Client: My target is a carrier domain-containing protein from Paenibacillus, or possibly one domain of it: MSGEVKVADFNARFNEILQKNIELLTIDESVLQSDLETVGLNSISFVKLIVALENEFDVEFENEILIIDHFATLGHFKDGVQKLVEGQDH

The starting binder is an antibody Fv: VH: EVQLVQSGAEVKKPGESLKISCKGSGYDFTDSFVGWVRQMPGKGLEWMGDILPDLSYITYSEKFKVQVTISADKSISTAYLQWSSLKASDTAMYYCARGLPFGLPDDDDSDVYWGQGTLVTVSS VL: DIVMTQTPLSLSVTPGQPASISCRSSQSLPKYFGHTLLHWYLQKPGQSPQLLIYKVSNRASGVPDRFSGSGSGTDFTLKISRVEAEDVGVYYCSQGDFRTVTFGQGTKVEIK

What does the site look like?

Consultant: All structures here are modeled, and every outcome is a prediction drawn from them, not a measurement. Numbering runs sequentially along each chain, without an antibody scheme.

The site is mostly helical. Target I44, F46, V47, I50, V51 and L66 form a hydrophobic patch, covered by heavy-chain F33, L55, Y57 and F102 and light-chain F98. Heavy-chain D31 and D54 form salt bridges with target K48, and light-chain R99 forms one with target E54. Light-chain F33 lies against target E37, L41, N42, S43, F46 and I68.

Client: Would swapping the start for a variant with heavy-chain D to G at position 31 and D to P at position 54 improve our hit?

Consultant: No, a predicted setback. Both aspartates, in CDR-H1 and CDR-H2, pair with target K48. The glycine only grazes target I44 and K48, and the proline has no steady contact. Leaving that lysine without its acidic partners is the likely cost.

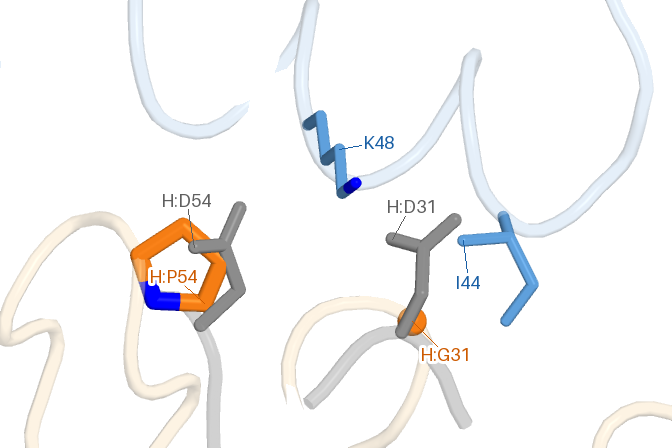
Heavy-chain D to G at position 31 and D to P at position 54 near target I44 and K48, with old side chains gray, new ones orange and target residues blue. The close-ups each come from a single predicted structure, whose polar contacts are dashed; only those that persist from model to model count as bonds in the text.

Client: Does the interface suffer with heavy-chain Y to F at position 57 and F to I at position 102, plus light-chain R to N at position 99?

Consultant: Yes, predicted binding suffers. Heavy-chain F57 still covers target V47 and V51, but the isoleucine loses the packing on target S43 and V47, and the asparagine loses target E54 and L66. The pose also shifts, so the blame cannot be divided.

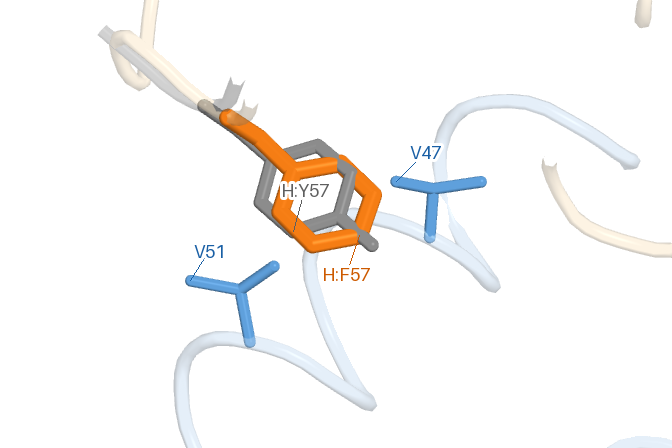
Heavy-chain Y to F at position 57, with target V47 and V51.

Client: How would binding shift with heavy-chain L to I at position 55 and light-chain F to M at position 33?

Consultant: It is predicted to strengthen, making this the running best. The isoleucine keeps the leucine's contacts with target K48 and V51. The methionine, in CDR-L1, keeps target L41, N42 and F46, trading E37, S43 and I68 for L36. Elsewhere, heavy-chain L52 and D54 gain packing on target I44 and K48 respectively, and heavy-chain D107 hydrogen-bonds to target S43. A closer heavy-chain fit may explain the gain, though neither substitution is isolated.

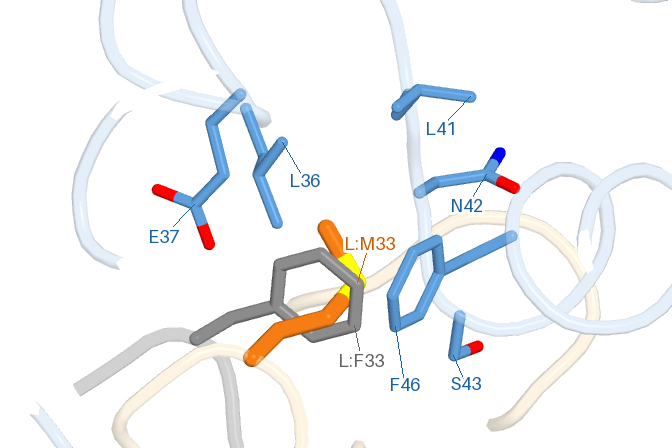
Light-chain F to M at position 33, with target L36, L41, N42 and F46.

Client: Do heavy-chain I to Y at position 55, Y to F at position 57 and S to R at position 110 help or hurt?

Consultant: They hurt badly in the prediction. The tyrosine leaves target K48 and V51 for N21 and A52, and the phenylalanine keeps target V51 but loses V47. Heavy-chain positions 110 and 107 lose their hydrogen bonds to target S43. Tyrosine may be too bulky for the isoleucine's place.

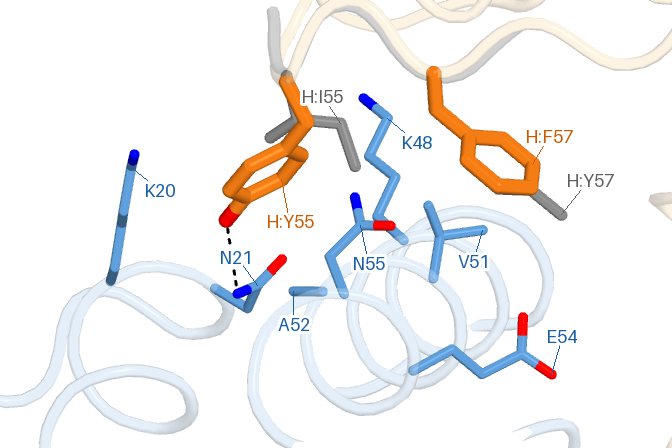
Heavy-chain I to Y at position 55 and Y to F at position 57, with target N21, K48, V51 and A52.

Client: Which direction does binding move with heavy-chain L to E at position 104 and D to H at position 107?

Consultant: Nowhere; the prediction stays flat. In CDR-H3, the leucine brushes target S43 and the aspartate hydrogen-bonds to it, while neither replacement holds a contact. Those bonds may be dispensable, or offset by a new salt bridge from light-chain R99 to target E60.

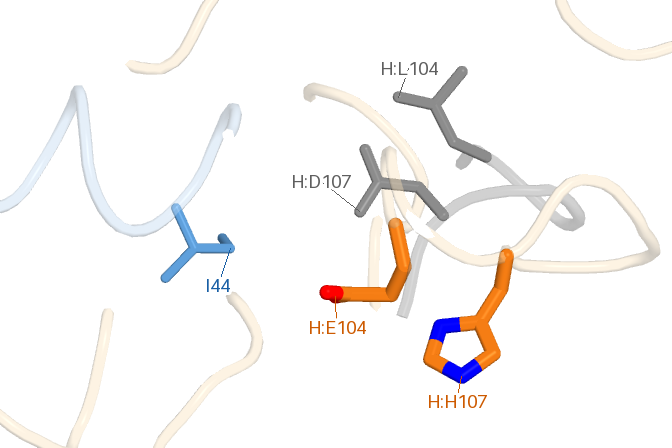
Heavy-chain L to E at position 104 and D to H at position 107, with target I44.

Client: Would light-chain Y to F at position 32 and M to F at position 33 improve on the running best?

Consultant: No, it is modeled as a lateral change. Without its hydroxyl, light-chain position 32 loses hydrogen bonds to the backbone of target S43 and V47 but still packs there. Light-chain F33 touches the same residues as the methionine, so hydrophobic coverage appears preserved.

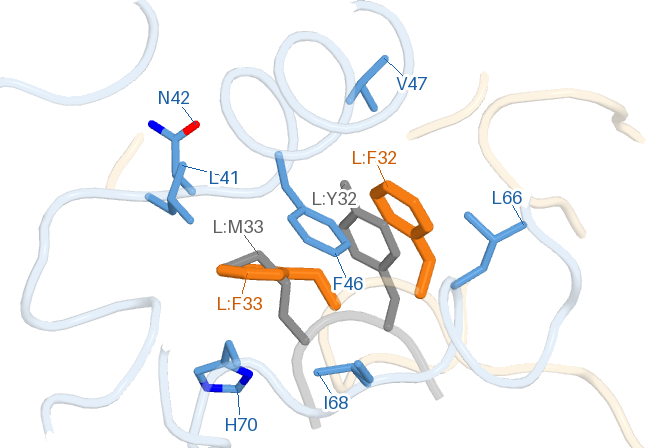
Light-chain Y to F at position 32 and M to F at position 33, with target L41, N42, F46 and V47.

Client: Can you tell me whether heavy-chain D to P at position 107 and light-chain D to T at position 97 damage the interface?

Consultant: No, binding is expected to hold. The aspartates hydrogen-bond to target S43 and N63 respectively, and neither replacement keeps a contact. Such bonds often add little, because water can satisfy the same groups.

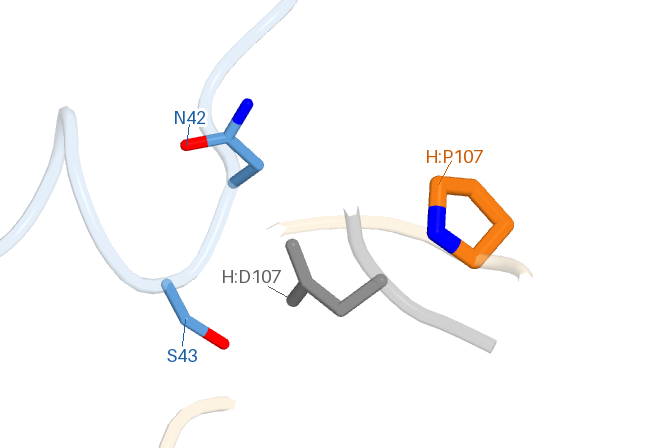
Heavy-chain D to P at position 107, with target N42 and S43.

Client: How would binding shift with heavy-chain F to K at position 33, D to P at position 54 and F to I at position 102?

Consultant: It is predicted to weaken sharply. Both rings cover target I44 and V47, whereas the lysine keeps only target V47 and the isoleucine only target S43. The proline touches target K48 but cannot pair with its charge, and the heavy-chain D31 salt bridge goes too. Lost packing and lost charge pairing probably both contribute.

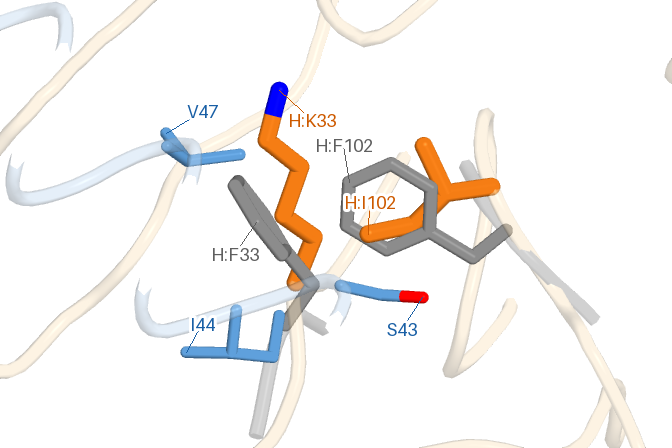
Heavy-chain F to K at position 33 and F to I at position 102, with target S43, I44 and V47.

Client: Do heavy-chain D to Y at position 107 and D to G at position 108 help or hurt?

Consultant: Neither, by prediction. The first gives up hydrogen bonds to target S43, the second only glancing contact with target N42 and I44. Heavy-chain D106 takes up a bond to that serine, suggesting an adaptable stretch of loop.

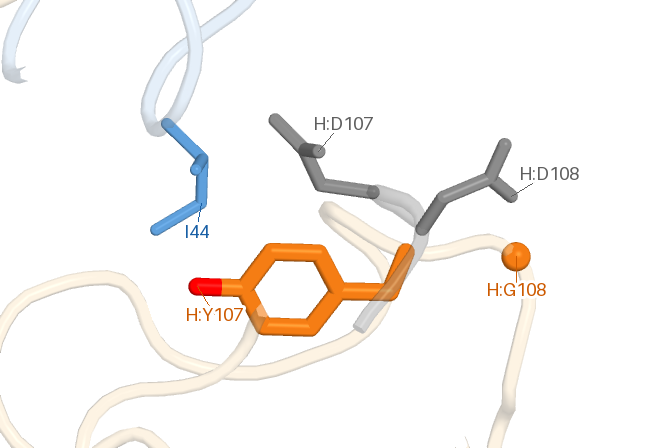
Heavy-chain D to Y at position 107 and D to G at position 108, with target I44.

Client: Which way does binding move with heavy-chain D to P at position 107 and light-chain Y to L at position 32?

Consultant: Computed binding stays level. The proline again drops the bonds to target S43. The leucine loses the tyrosine's hydrogen bonds but still rests on target F46, so this position does not seem to need a ring.

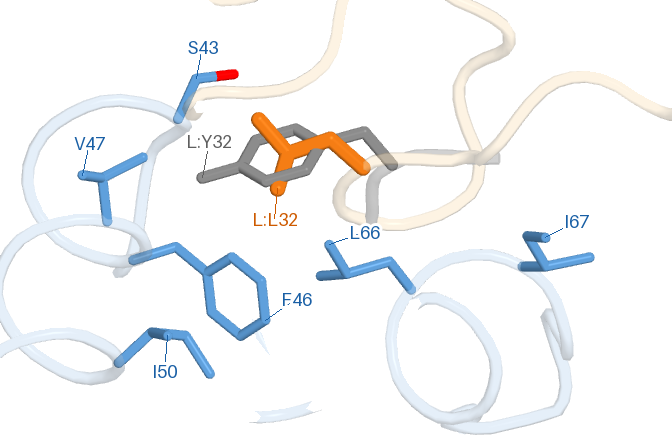
Light-chain Y to L at position 32, with target S43, F46 and V47.

Client: Would swapping the running best for a variant with heavy-chain D to K at position 54 and F to Y at position 102 improve our hit?

Consultant: No, a large predicted setback. The variant has no reliable pose, so only the old contacts offer clues. The lysine puts a positive charge where the aspartate pairs with target K48, and the tyrosine adds a hydroxyl to a ring lying on target S43, I44 and V47. Either could be disruptive.

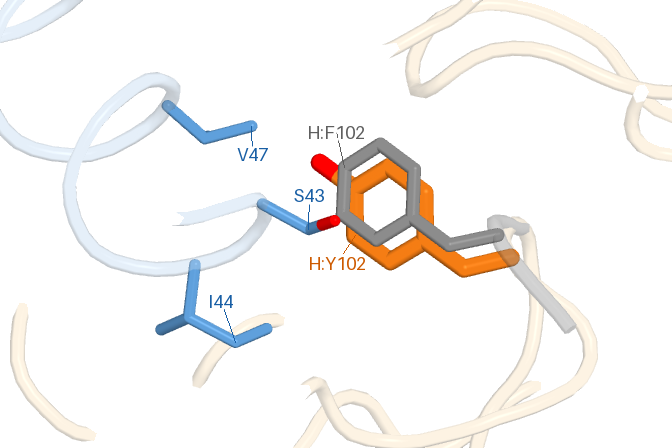
Heavy-chain F to Y at position 102, with target S43, I44 and V47.

Client: Do heavy-chain D to R at position 107 and light-chain M to D at position 33 damage the interface?

Consultant: Yes, modeled binding suffers. The arginine loses the bonds to target S43 and only skims N42 and I44. The new aspartate gives up the methionine's packing and sits near target E37 and D69, both also negative. Since other replacements at heavy-chain position 107 are tolerated, the light-chain substitution is the likelier cause.

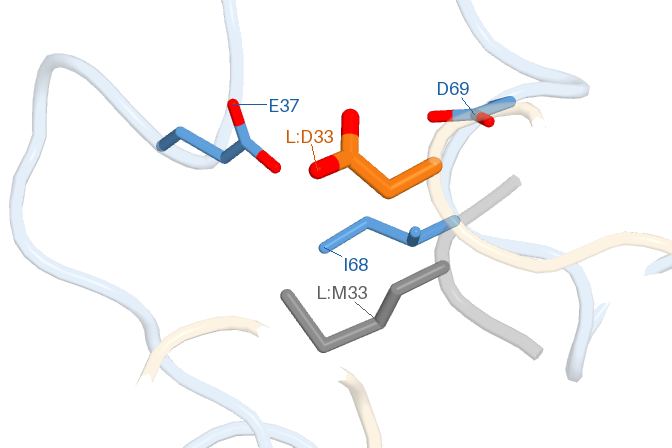
Light-chain M to D at position 33, with target E37, I68 and D69.

Client: How would binding shift with heavy-chain L to P at position 52 and Y to S at position 57, plus light-chain R to P at position 99?

Consultant: It is expected to weaken greatly. No dependable pose emerges. In the running best, the leucine covers target I44 and K48, the tyrosine covers target V47 and V51, and the arginine bonds to target E54 and the F61 backbone. All of that is at risk, and the prolines may also distort their loops.

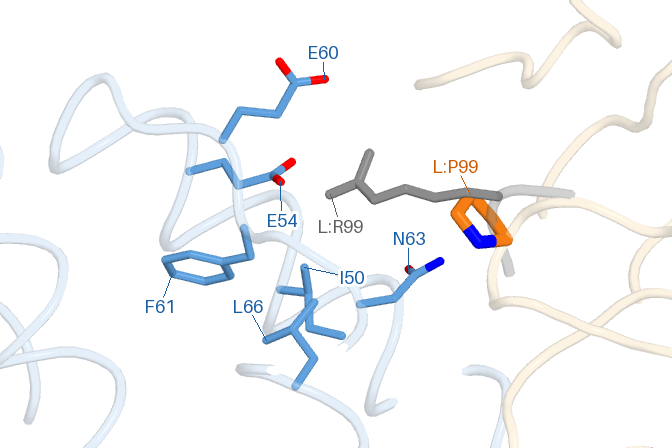
Light-chain R to P at position 99, with target E54, F61 and L66.

Client: Do light-chain Y to F at position 32, M to F at position 33 and D to T at position 97 help or hurt?

Consultant: Neither, in the prediction. Light-chain positions 32 and 97 lose their hydrogen bonds. Light-chain F33 trades target L36 and F46 for E37, S43 and I68, and the light-chain G34 backbone bonds to target D69. Gains and losses may cancel.

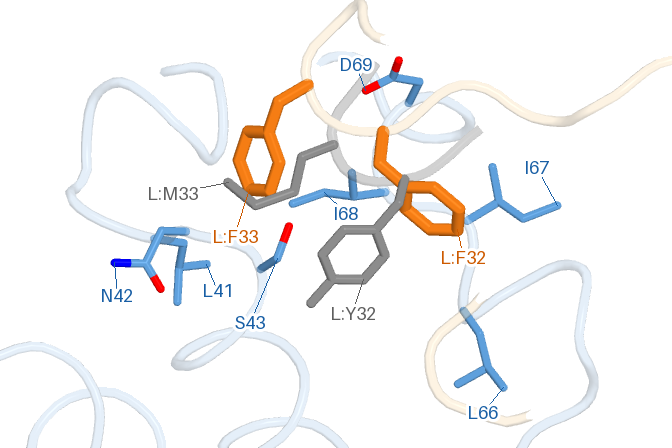
Light-chain Y to F at position 32 and M to F at position 33, with target L41, S43, I68 and D69.

Client: Which direction does binding move with heavy-chain F to L at position 102 and light-chain M to F at position 33?

Consultant: Upward, by prediction, and this becomes the running best. Light-chain F33 leaves target L36, keeps L41, N42 and F46, and adds E37, S43 and I68. Its backbone and that of light-chain G34 hydrogen-bond to target D69. The leucine only brushes target S43 and V47, where the ring packs, though heavy-chain L104 now rests on that serine. The broader light-chain contact may drive the gain, but the same substitution appears in two neutral variants, so context seems to matter.

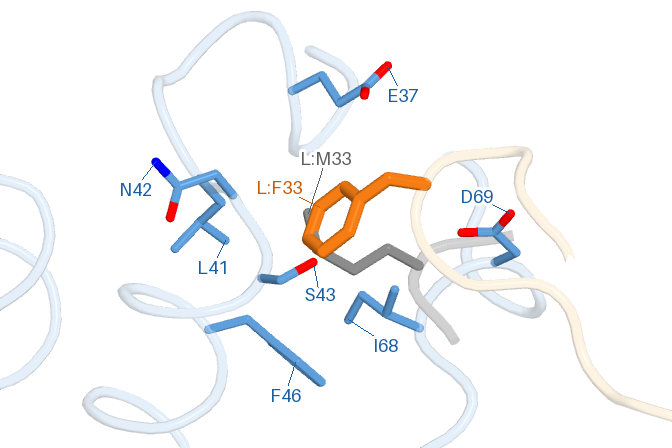
Light-chain M to F at position 33, with target E37, L41, F46, I68 and D69.

Client: Would heavy-chain T to A at position 30, P to G at position 101 and L to F at position 102 improve our hit?

Consultant: Yes, a predicted improvement, and the new running best. The restored ring packs against target S43, F46 and V47, replacing the leucine's faint contact, which plausibly explains the gain. Heavy-chain positions 30 and 101 have no steady contact before or after, though they could affect loop shape.

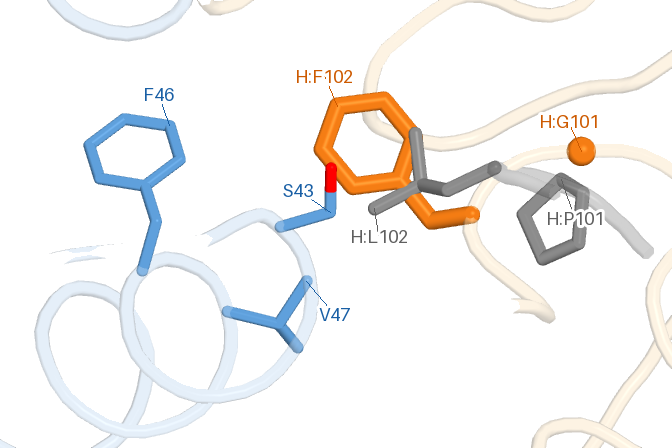
Heavy-chain P to G at position 101 and L to F at position 102, with target S43, F46 and V47.

Client: Can you tell me whether heavy-chain I to Y at position 55 and P to D at position 105 damage the interface?

Consultant: Yes, predicted binding suffers severely. The aspartate gains hydrogen bonds to target S43 where the proline has no contact, and the tyrosine still touches target K48 and V51. However, heavy-chain L52 and D54 lose packing on target I44 and K48 respectively, and light-chain Y32 leaves target I67. Both variants with this tyrosine fare badly, hinting at crowding in CDR-H2, though neither isolates it.

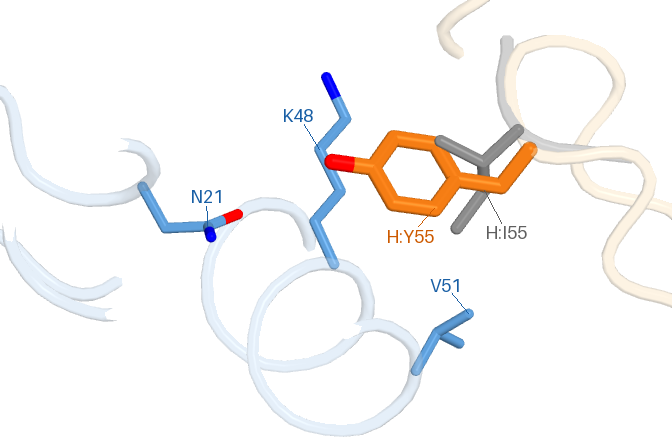
Heavy-chain I to Y at position 55, with target N21, K48 and V51.

Client: How would binding shift with heavy-chain F to W at position 33, plus light-chain P to A at position 30 and G to N at position 34?

Consultant: It is not expected to shift. Each replacement keeps the old contacts: tryptophan with target I44 and V47, alanine with target I67, and asparagine with target D69. That last bond uses the binder's backbone, which may explain the tolerance.

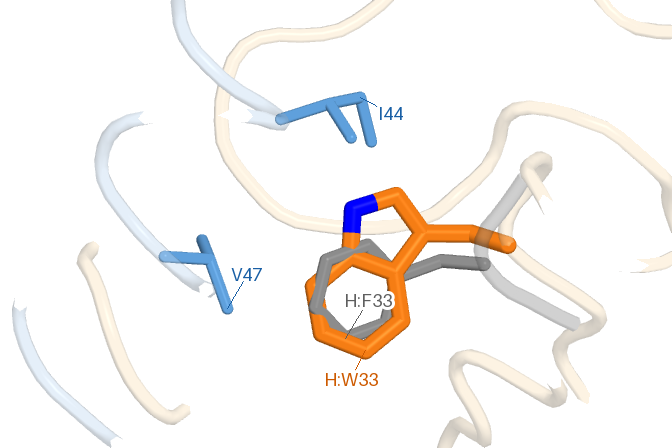
Heavy-chain F to W at position 33, with target I44 and V47.

Client: Which design is best overall?

Consultant: The running best, predicted to bind far better than the start. Its net substitutions are heavy-chain T to A at position 30, L to I at position 55 and P to G at position 101. Only the isoleucine steadily touches the target, so contacts do not fully explain the gain. Its sequence is: VH: EVQLVQSGAEVKKPGESLKISCKGSGYDFADSFVGWVRQMPGKGLEWMGDILPDISYITYSEKFKVQVTISADKSISTAYLQWSSLKASDTAMYYCARGLGFGLPDDDDSDVYWGQGTLVTVSS VL: DIVMTQTPLSLSVTPGQPASISCRSSQSLPKYFGHTLLHWYLQKPGQSPQLLIYKVSNRASGVPDRFSGSGSGTDFTLKISRVEAEDVGVYYCSQGDFRTVTFGQGTKVEIK

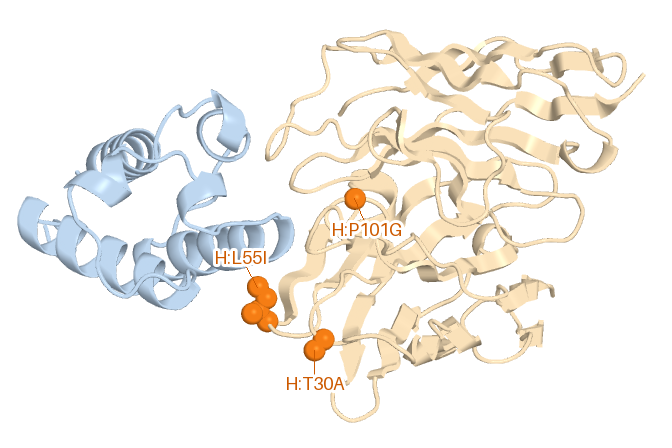
The final complex, with the target pale blue, the binder pale orange and side chains that differ from the start as orange spheres.

Client: What does this target want from a binder?

Consultant: The predictions favor hydrophobic coverage flanked by complementary charges. Aromatic rings at heavy-chain positions 33, 57 and 102 and light-chain position 98 surround target V47, supported by aliphatic heavy-chain L52 and I55. Light-chain position 33 suits phenylalanine or methionine against target L41 and F46. Acidic heavy-chain D31 and D54 pair with target K48, and basic light-chain R99 with target E54.

Heavy-chain position 107 and light-chain positions 32 and 97 appear tolerant. Although the substitutions come in groups, the predictions argue against removing those salt bridges, thinning the packing around target V47, placing tyrosine at heavy-chain position 55, or putting an acidic side chain beside target E37 and D69.